Client: The target is the energy transducer TonB from Gluconobacter: MKYPKNLLLRQVQDRVSLACQVDPTGHAHGCHITDGRYMEFNQTALVFVEHAIFNPALQNGHPVKDDHYTLHINFRVK

The starting nanobody, numbered sequentially along its chain, is: QVQLQESGGGLVQAGGSLRLSCAASGSTFGITSMGWYRQAPGKQREFVAISVGRITAYAGSVKGRFTISRDNAKNTVYLQMNSLEPEDTAVYYCNVKINGKEYWGQGTQVTVSA

Predicted starting complex, target first:
């Protein structure tokens, strides 16, 4: 996960929020941006989420999908 | 040959704060990420927060309450945990990626009482 170079040189910052479905194996699907002002930051955030492992929801001790998993990613110059 | 030492866990009442630390030592050249995962009883390990260069990311469940930071001179990552809730009770694990390899700490227990 890398800070987009053109935005870093311009000293642009943002906070990106995403919502995803997390399947019973901990993999994220159907991720979409819920807050974010720059396409380059949004794309960087989406790629990160695709490679991360998350805790699925539990039902009676068994993993089930989680339709409302949220994440927040901050891009800060300093 | 990488050693991760977590500290700062303990027992705290709901609404309280704790600060976790994880210091990396040994062959630490080329650290790309440092972060925190947690595992509560009966659950699998879950993502909490990560720092990658100038980028930080948080699970939605800790947004606004937890803050990750790094001291690169000390190869140390911190997790400031505020407004703690009983649901935050877990063993917290430090995770560090160096040259494509992933390393895990031994874990530190955080217990939040009602």
């Amino acid at each position: 996960m890398k800070y987009p170079k053109n935005l870093l040189l311009r000293q642009v910052q943002d906070r990106v929020s995403l919502a995803c479905q997390v399947d019973p194996t901990g993999h994220a699907h159907g991720c979409h941006i819920t807050d974010g002002r720059y396409m380059e930051f949004n794309q960087t955030a989406l790629v990160f989420v695709e490679h991360a492992i998350f805790n699925p929801a539990l039902q009676n001790g068994h993993p089930v999908k989680d339709d409302h998993y949220t994440l927040h990613i901050n891009f800060r110059v300093k | 040959q990488v050693q991760l030492q977590e500290s700062g866990g303990g027992l705290v009442q709901a609404g309280g704060s704790l600060r976790l630390s994880c210091a990396a030592s040994g062959s630490t050249f080329g650290i790309t990420s440092m972060g925190w995962y947690r595992q509560a009883p009966g659950k699998q390990r879950e993502f909490v927060a990560i720092s990658v260069g100038r980028i930080t990311a948080y699970a939605g469940s800790v947004k606004g309450r937890f803050t990750i930071s790094r001291d690169n001179a000390k190869n140390t990552v911190y997790l400031q945990m505020n407004s703690l809730e009983p649901e935050d009770t877990a063993v917290y694990y430090c995770n560090v990626k160096i040259n494509g390899k992933e390393y895990w700490g031994q874990g530190t227990q955080v217990t939040v009482s009602a």

Where does it sit?

Consultant: Its CDR2 and adjoining framework run along the target strand from T70 to F75, making backbone hydrogen bonds. Nearby binder side chains meet the target's N-terminus and F48, while other framework residues reach target N55 and L58. All structures and binding effects here come from assessing computer models, not from measurement.

Client: What does S33I+V52S do in the first trial?

Consultant: Predicted binding is much weaker. Binder S33, in CDR1, has no steady target contact, while V52, in CDR2, rests against target M1. The variant has no reliable placement. Losing a nonpolar contact or adding bulk at 33 could each be responsible.

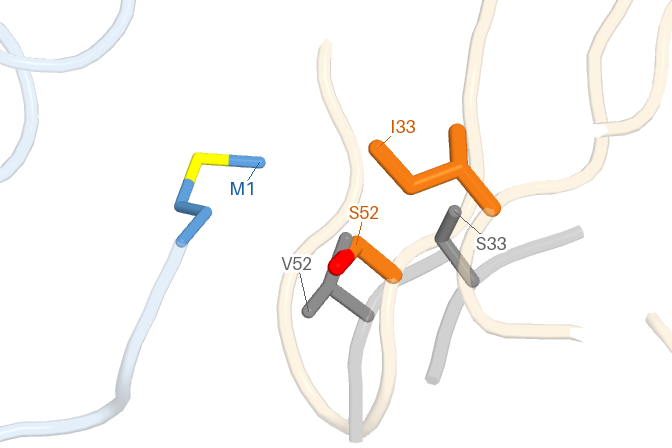
S33I+V52S near target M1, with old side chains gray, new ones orange and target residues blue. In every panel, a dashed line is a polar contact in that particular model; the text counts only contacts that most of the models share.

Client: And Y58H, in CDR2?

Consultant: Predicted binding is essentially unchanged, so the starting sequence remains the working design. Histidine keeps tyrosine's backbone hydrogen bond to target H72, although binder A57 loses contact with target I73. This smaller ring seems an adequate substitute.

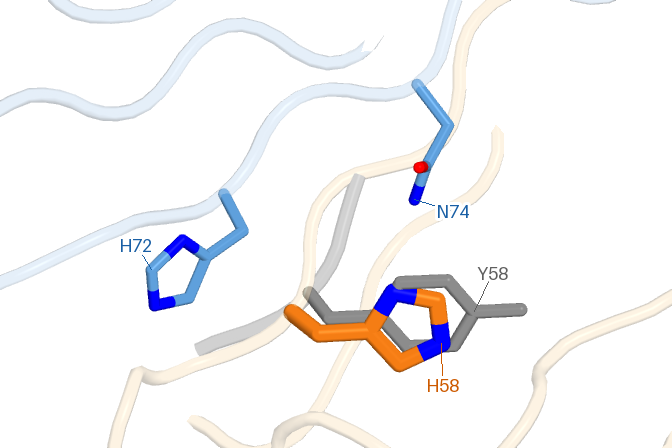
Y58H with target H72 and N74.

Client: What about I50M+A57Q?

Consultant: That gives far weaker predicted binding. In CDR2, I50 lies against target F48 and A57 against target I73. Both contacts are nonpolar, and longer, flexible replacements may fit poorly, but the model cannot place this variant with confidence.

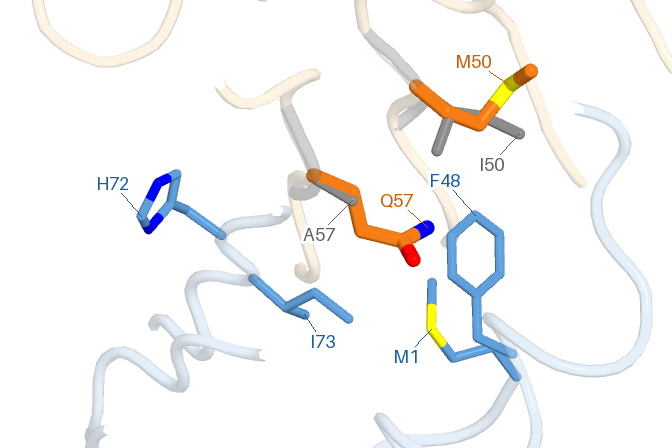
I50M+A57Q overlaid on the working design's pose, with target M1, F48, H72 and I73.

Client: How does R54K fare?

Consultant: Binding is predicted to be weaker. Like arginine, lysine at this CDR2 position touches target Y3, L8 and V77 and hydrogen-bonds to the backbone of R76 and V77. Elsewhere, binder F47 gains target Y69, binder I50 loses target F48, and binder K63 approaches the similarly charged target R15. Those shifts may matter, since the local contacts don't explain the decline.

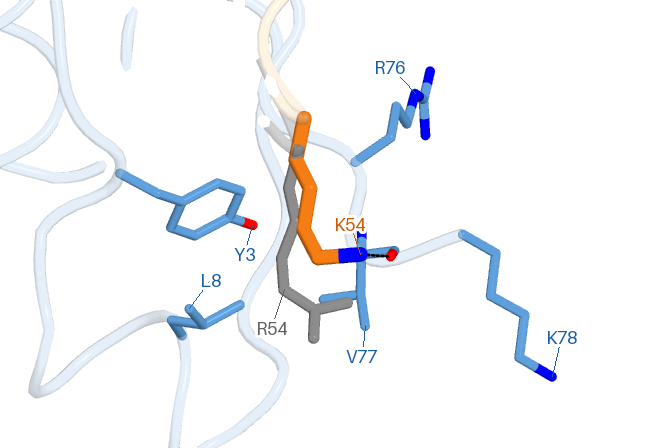
R54K with target Y3, L8, R76, V77 and K78.

Client: What happens with T56L+A57N?

Consultant: The prediction is much weaker binding, with no dependable pose. Binder T56 makes both a backbone and a side-chain hydrogen bond with target N74. Leucine lacks the hydroxyl for the latter, and asparagine brings a larger, polar group toward target I73. Either could hurt.

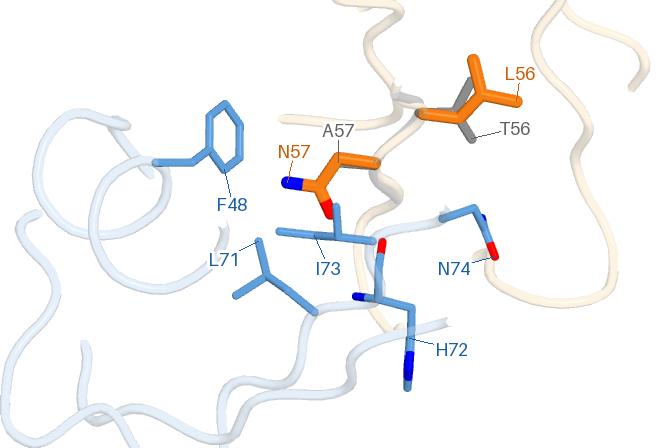
T56L+A57N overlaid on the working design's pose, with target I73 and N74 among the residues shown.

Client: And I55K+A57K?

Consultant: Predicted binding becomes far weaker. Binder I55, in CDR2, nestles among target M1, K2, Y3 and F75, and A57 meets target I73. Putting positive charges into these largely nonpolar surroundings is plausibly costly, though no convincing complex emerges to show it.

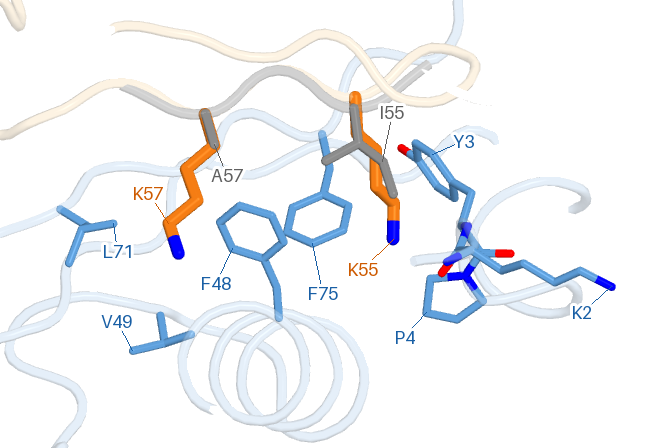
I55K+A57K overlaid on the working design's pose, near target K2, Y3, F48 and F75.

Client: What comes of R54K+I55K?

Consultant: Much weaker binding is predicted, and the placement is uncertain. R54K alone costs less and keeps its contacts, which suggests that lysine at 55 adds to the damage, perhaps by replacing a hydrophobic group beside target F75 with a charge.

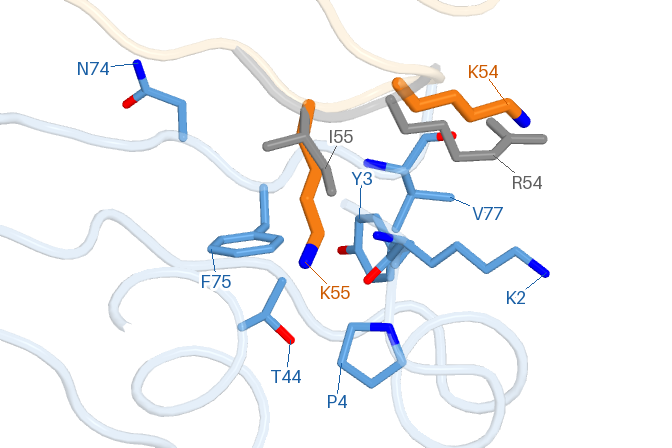
R54K+I55K overlaid on the working design's pose, near target K2, Y3, F75 and V77.

Client: What does Y58R do?

Consultant: It leaves predicted binding far weaker. The binder's backbone bond to target H72 can no longer be confirmed, because the pose is unreliable. Since histidine is tolerated, a ring may suit this strand edge better than a long, positively charged chain.

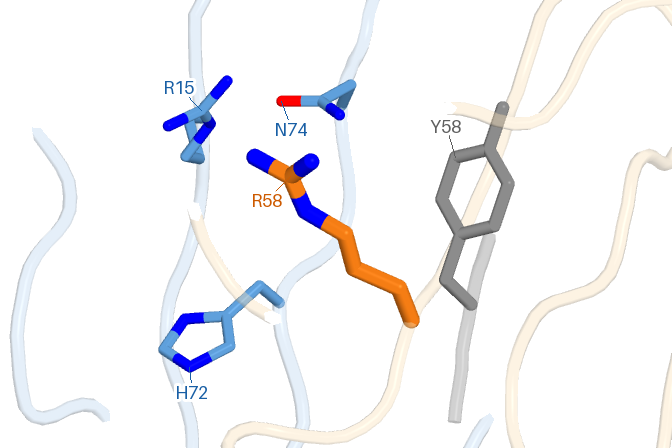
Y58R with target R15, H72 and N74.

Client: How about R54Y+A57Q?

Consultant: Predicted binding is much weaker, without a trustworthy pose. Tyrosine is unlikely to reproduce binder R54's reach to the backbone of target V77, and glutamine may crowd target I73. This trial cannot separate the two effects.

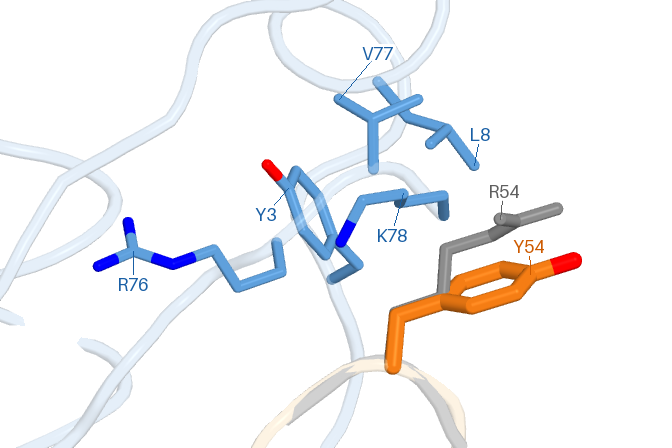
R54Y overlaid on the working design's pose, with target Y3, L8, R76, V77 and K78.

Client: And T56I+A57T?

Consultant: The pair makes predicted binding far weaker and leaves the pose unresolved. Isoleucine retains threonine's branching but not its ability to hydrogen-bond to target N74 through the side chain. Threonine at 57 adds only modest bulk, though even that might be too much beside target I73.

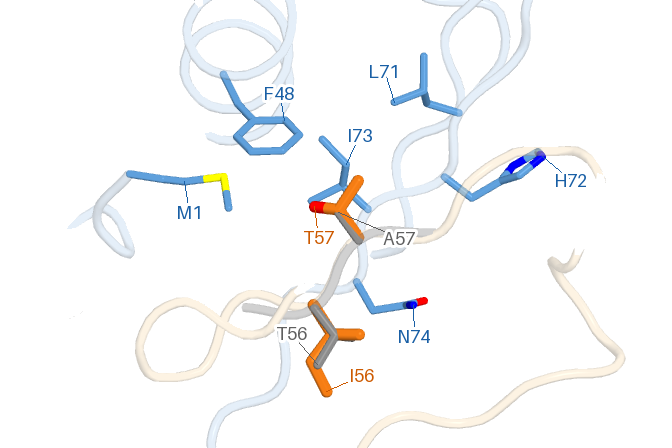
T56I+A57T overlaid on the working design's pose, near target L71, H72, I73 and N74.

Client: What is the effect of I55M+A57W?

Consultant: Binding is expected to be much weaker. Both replacements are hydrophobic, yet no credible arrangement appears, so shape probably matters too. Methionine may fit target F75 differently from isoleucine, and tryptophan needs far more room beside target I73 than alanine does.

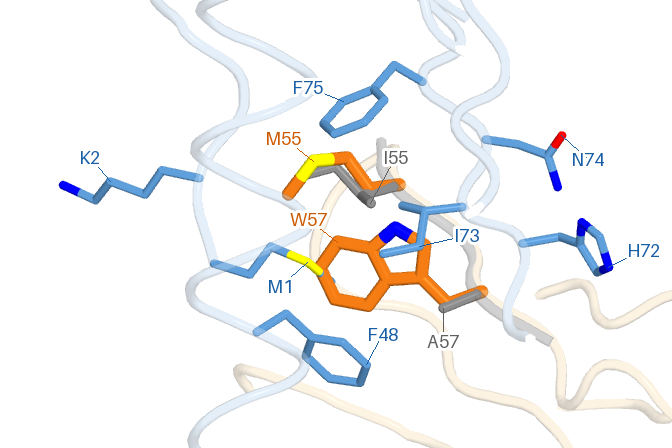
I55M+A57W overlaid on the working design's pose, near target M1, K2, F48, I73 and F75.

Client: What about R54K+A57S?

Consultant: Predicted binding is far weaker, and the model settles on no firm pose. The loss exceeds that of R54K alone, implicating serine, at least in this combination. Even a small hydroxyl may be unwelcome where binder A57's methyl meets target I73.

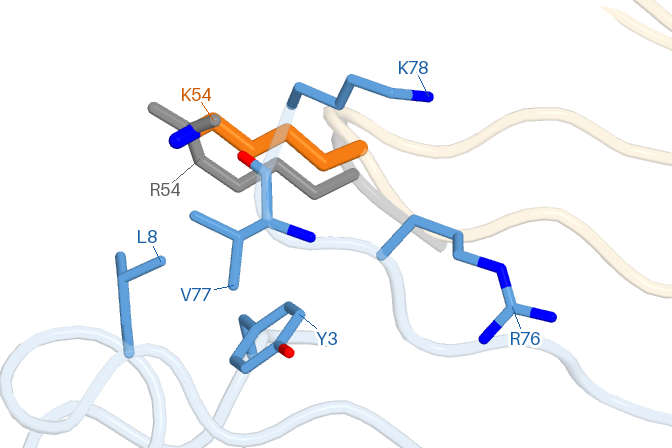
R54K overlaid on the working design's pose, with target Y3, L8, R76, V77 and K78.

Client: And R54G+I55V?

Consultant: Here the predicted binding is much weaker. Glycine removes the side chain that lies against target Y3, L8 and V77, while valine shortens the one beside target F75. Lost packing or a looser loop could explain it, but the variant's position is too uncertain to tell.

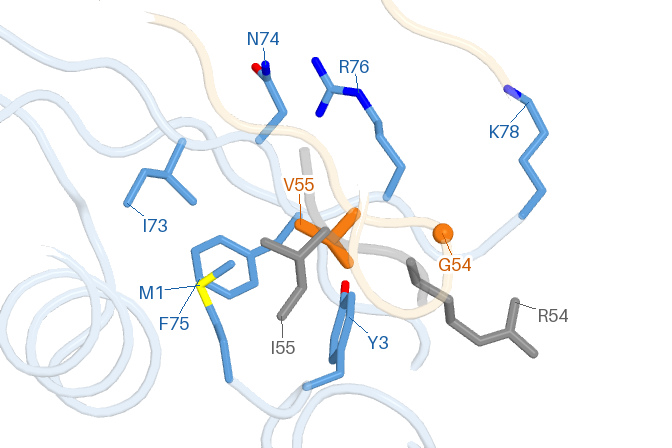
R54G+I55V overlaid on the working design's pose, near target M1, Y3, F75 and R76.

Client: How does Y58F+E102R turn out?

Consultant: Predicted binding is stronger, and this becomes the working design. Binder F58 retains the backbone bond to target H72, so tyrosine's hydroxyl seems dispensable. In CDR3, E102 has no steady target contact, whereas arginine reaches target L58, probably with the nonpolar part of its chain. The gain comes despite binder K63 nearing target R15, and neither mutation can be credited alone.

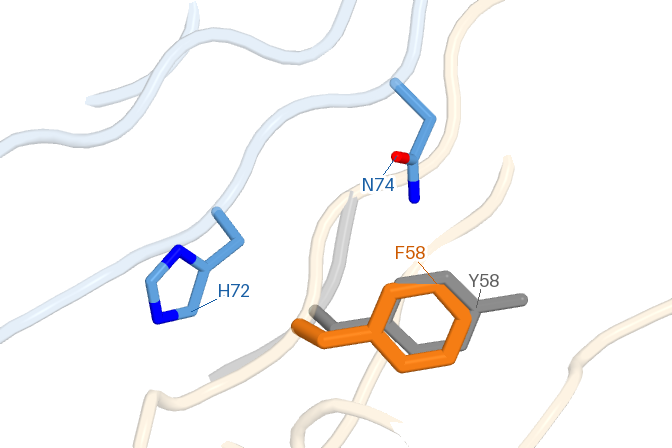
Y58F with target H72 and N74.

Client: What does K97L do in that background?

Consultant: It gives stronger predicted binding, so the working design now carries Y58F+K97L+E102R. Lysine at this CDR3 position makes no consistent target contact, but leucine settles against target L58, and binder R102 also reaches target N60. A hydrophobic side chain plausibly suits the target's leucine better than a charged one.

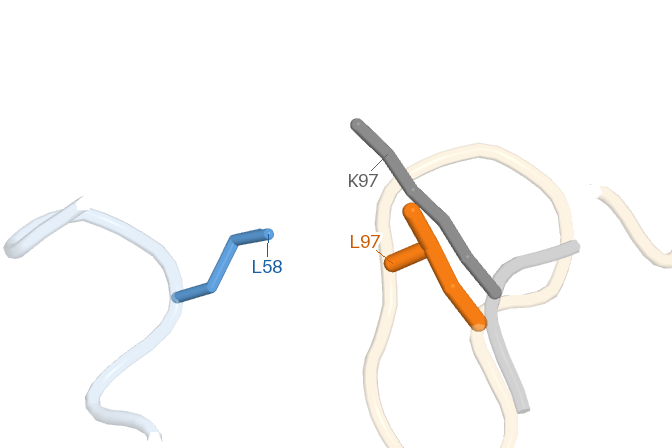
K97L with target L58.

Client: And A57N?

Consultant: Far weaker binding is predicted, so A57 stays. The alanine's contact with target I73 gives way to an uncertain pose. This trial isolates position 57, and suggests that the spot lacks the room or the polar partners for an amide.

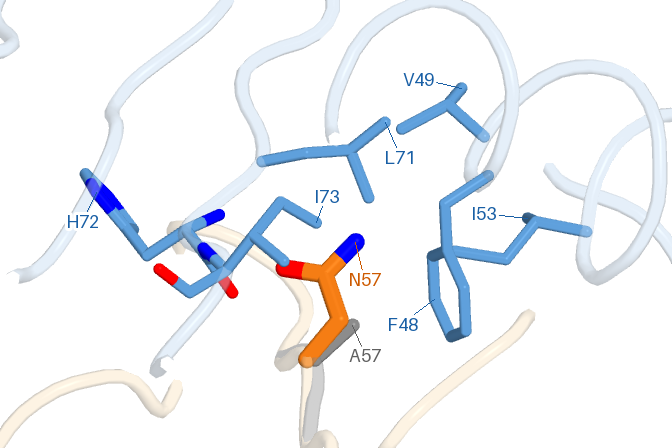
A57N overlaid on the working design's pose, near target F48, I53, L71 and I73.

Client: What about T56R+F58V?

Consultant: Predicted binding is much weaker, and the working design stands. Binder T56 and F58 pair with target N74 and H72, but neither pairing can be established in the variant. Arginine replaces a short hydroxyl-bearing side chain and valine removes a ring, so either might unsettle the strand.

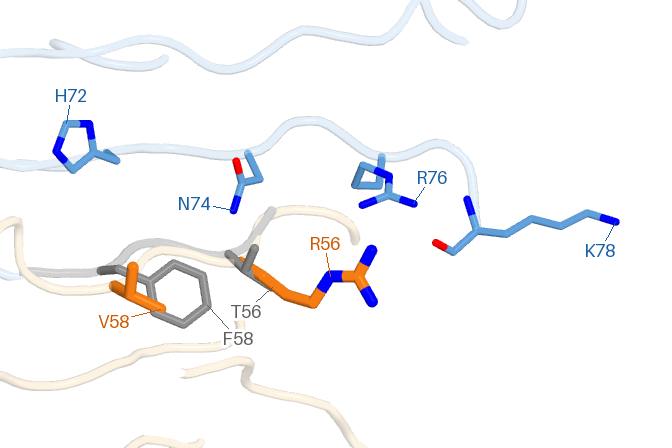
T56R+F58V overlaid on the working design's pose, with target H72, N74, R76 and K78.

Client: Which design is best overall?

Consultant: The one with Y58F+K97L+E102R, which has a confidently modelled interface and much stronger predicted binding than the start.

Its sequence is: QVQLQESGGGLVQAGGSLRLSCAASGSTFGITSMGWYRQAPGKQREFVAISVGRITAFAGSVKGRFTISRDNAKNTVYLQMNSLEPEDTAVYYCNVLINGKRYWGQGTQVTVSA

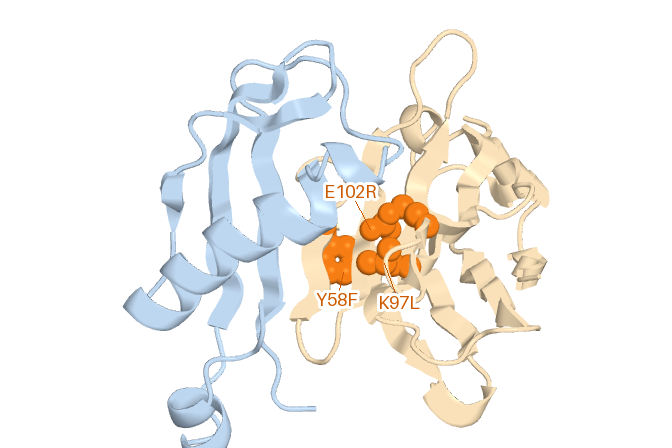
The final complex, with the target pale blue, the binder pale orange and the mutated side chains as orange spheres.

Client: So what does this target want from a binder?

Consultant: The predictions favor preserving the strand pairing, in which binder R54, T56, F58 and G60 form backbone bonds with target R76, N74, H72 and T70. They prefer arginine to lysine at 54, small nonpolar alanine at 57, and a ring at 58. T56's hydroxyl bonds to target N74, while binder I50, V52 and I55 give target F48 hydrophobic partners, although these four positions change only in paired mutations.

The predicted gains coincide with new contacts around target L58 and N60. Binder L97 supplies a hydrophobic partner for L58, and R102 touches both, hydrogen-bonding to N60 in the final model. Framework Y37 and W104 also cover target N60 and G61.

The predictions argue against added bulk or polarity at 57, lysine at 55 and arginine at 58. They favor keeping CDR2's shape and building contacts from CDR3.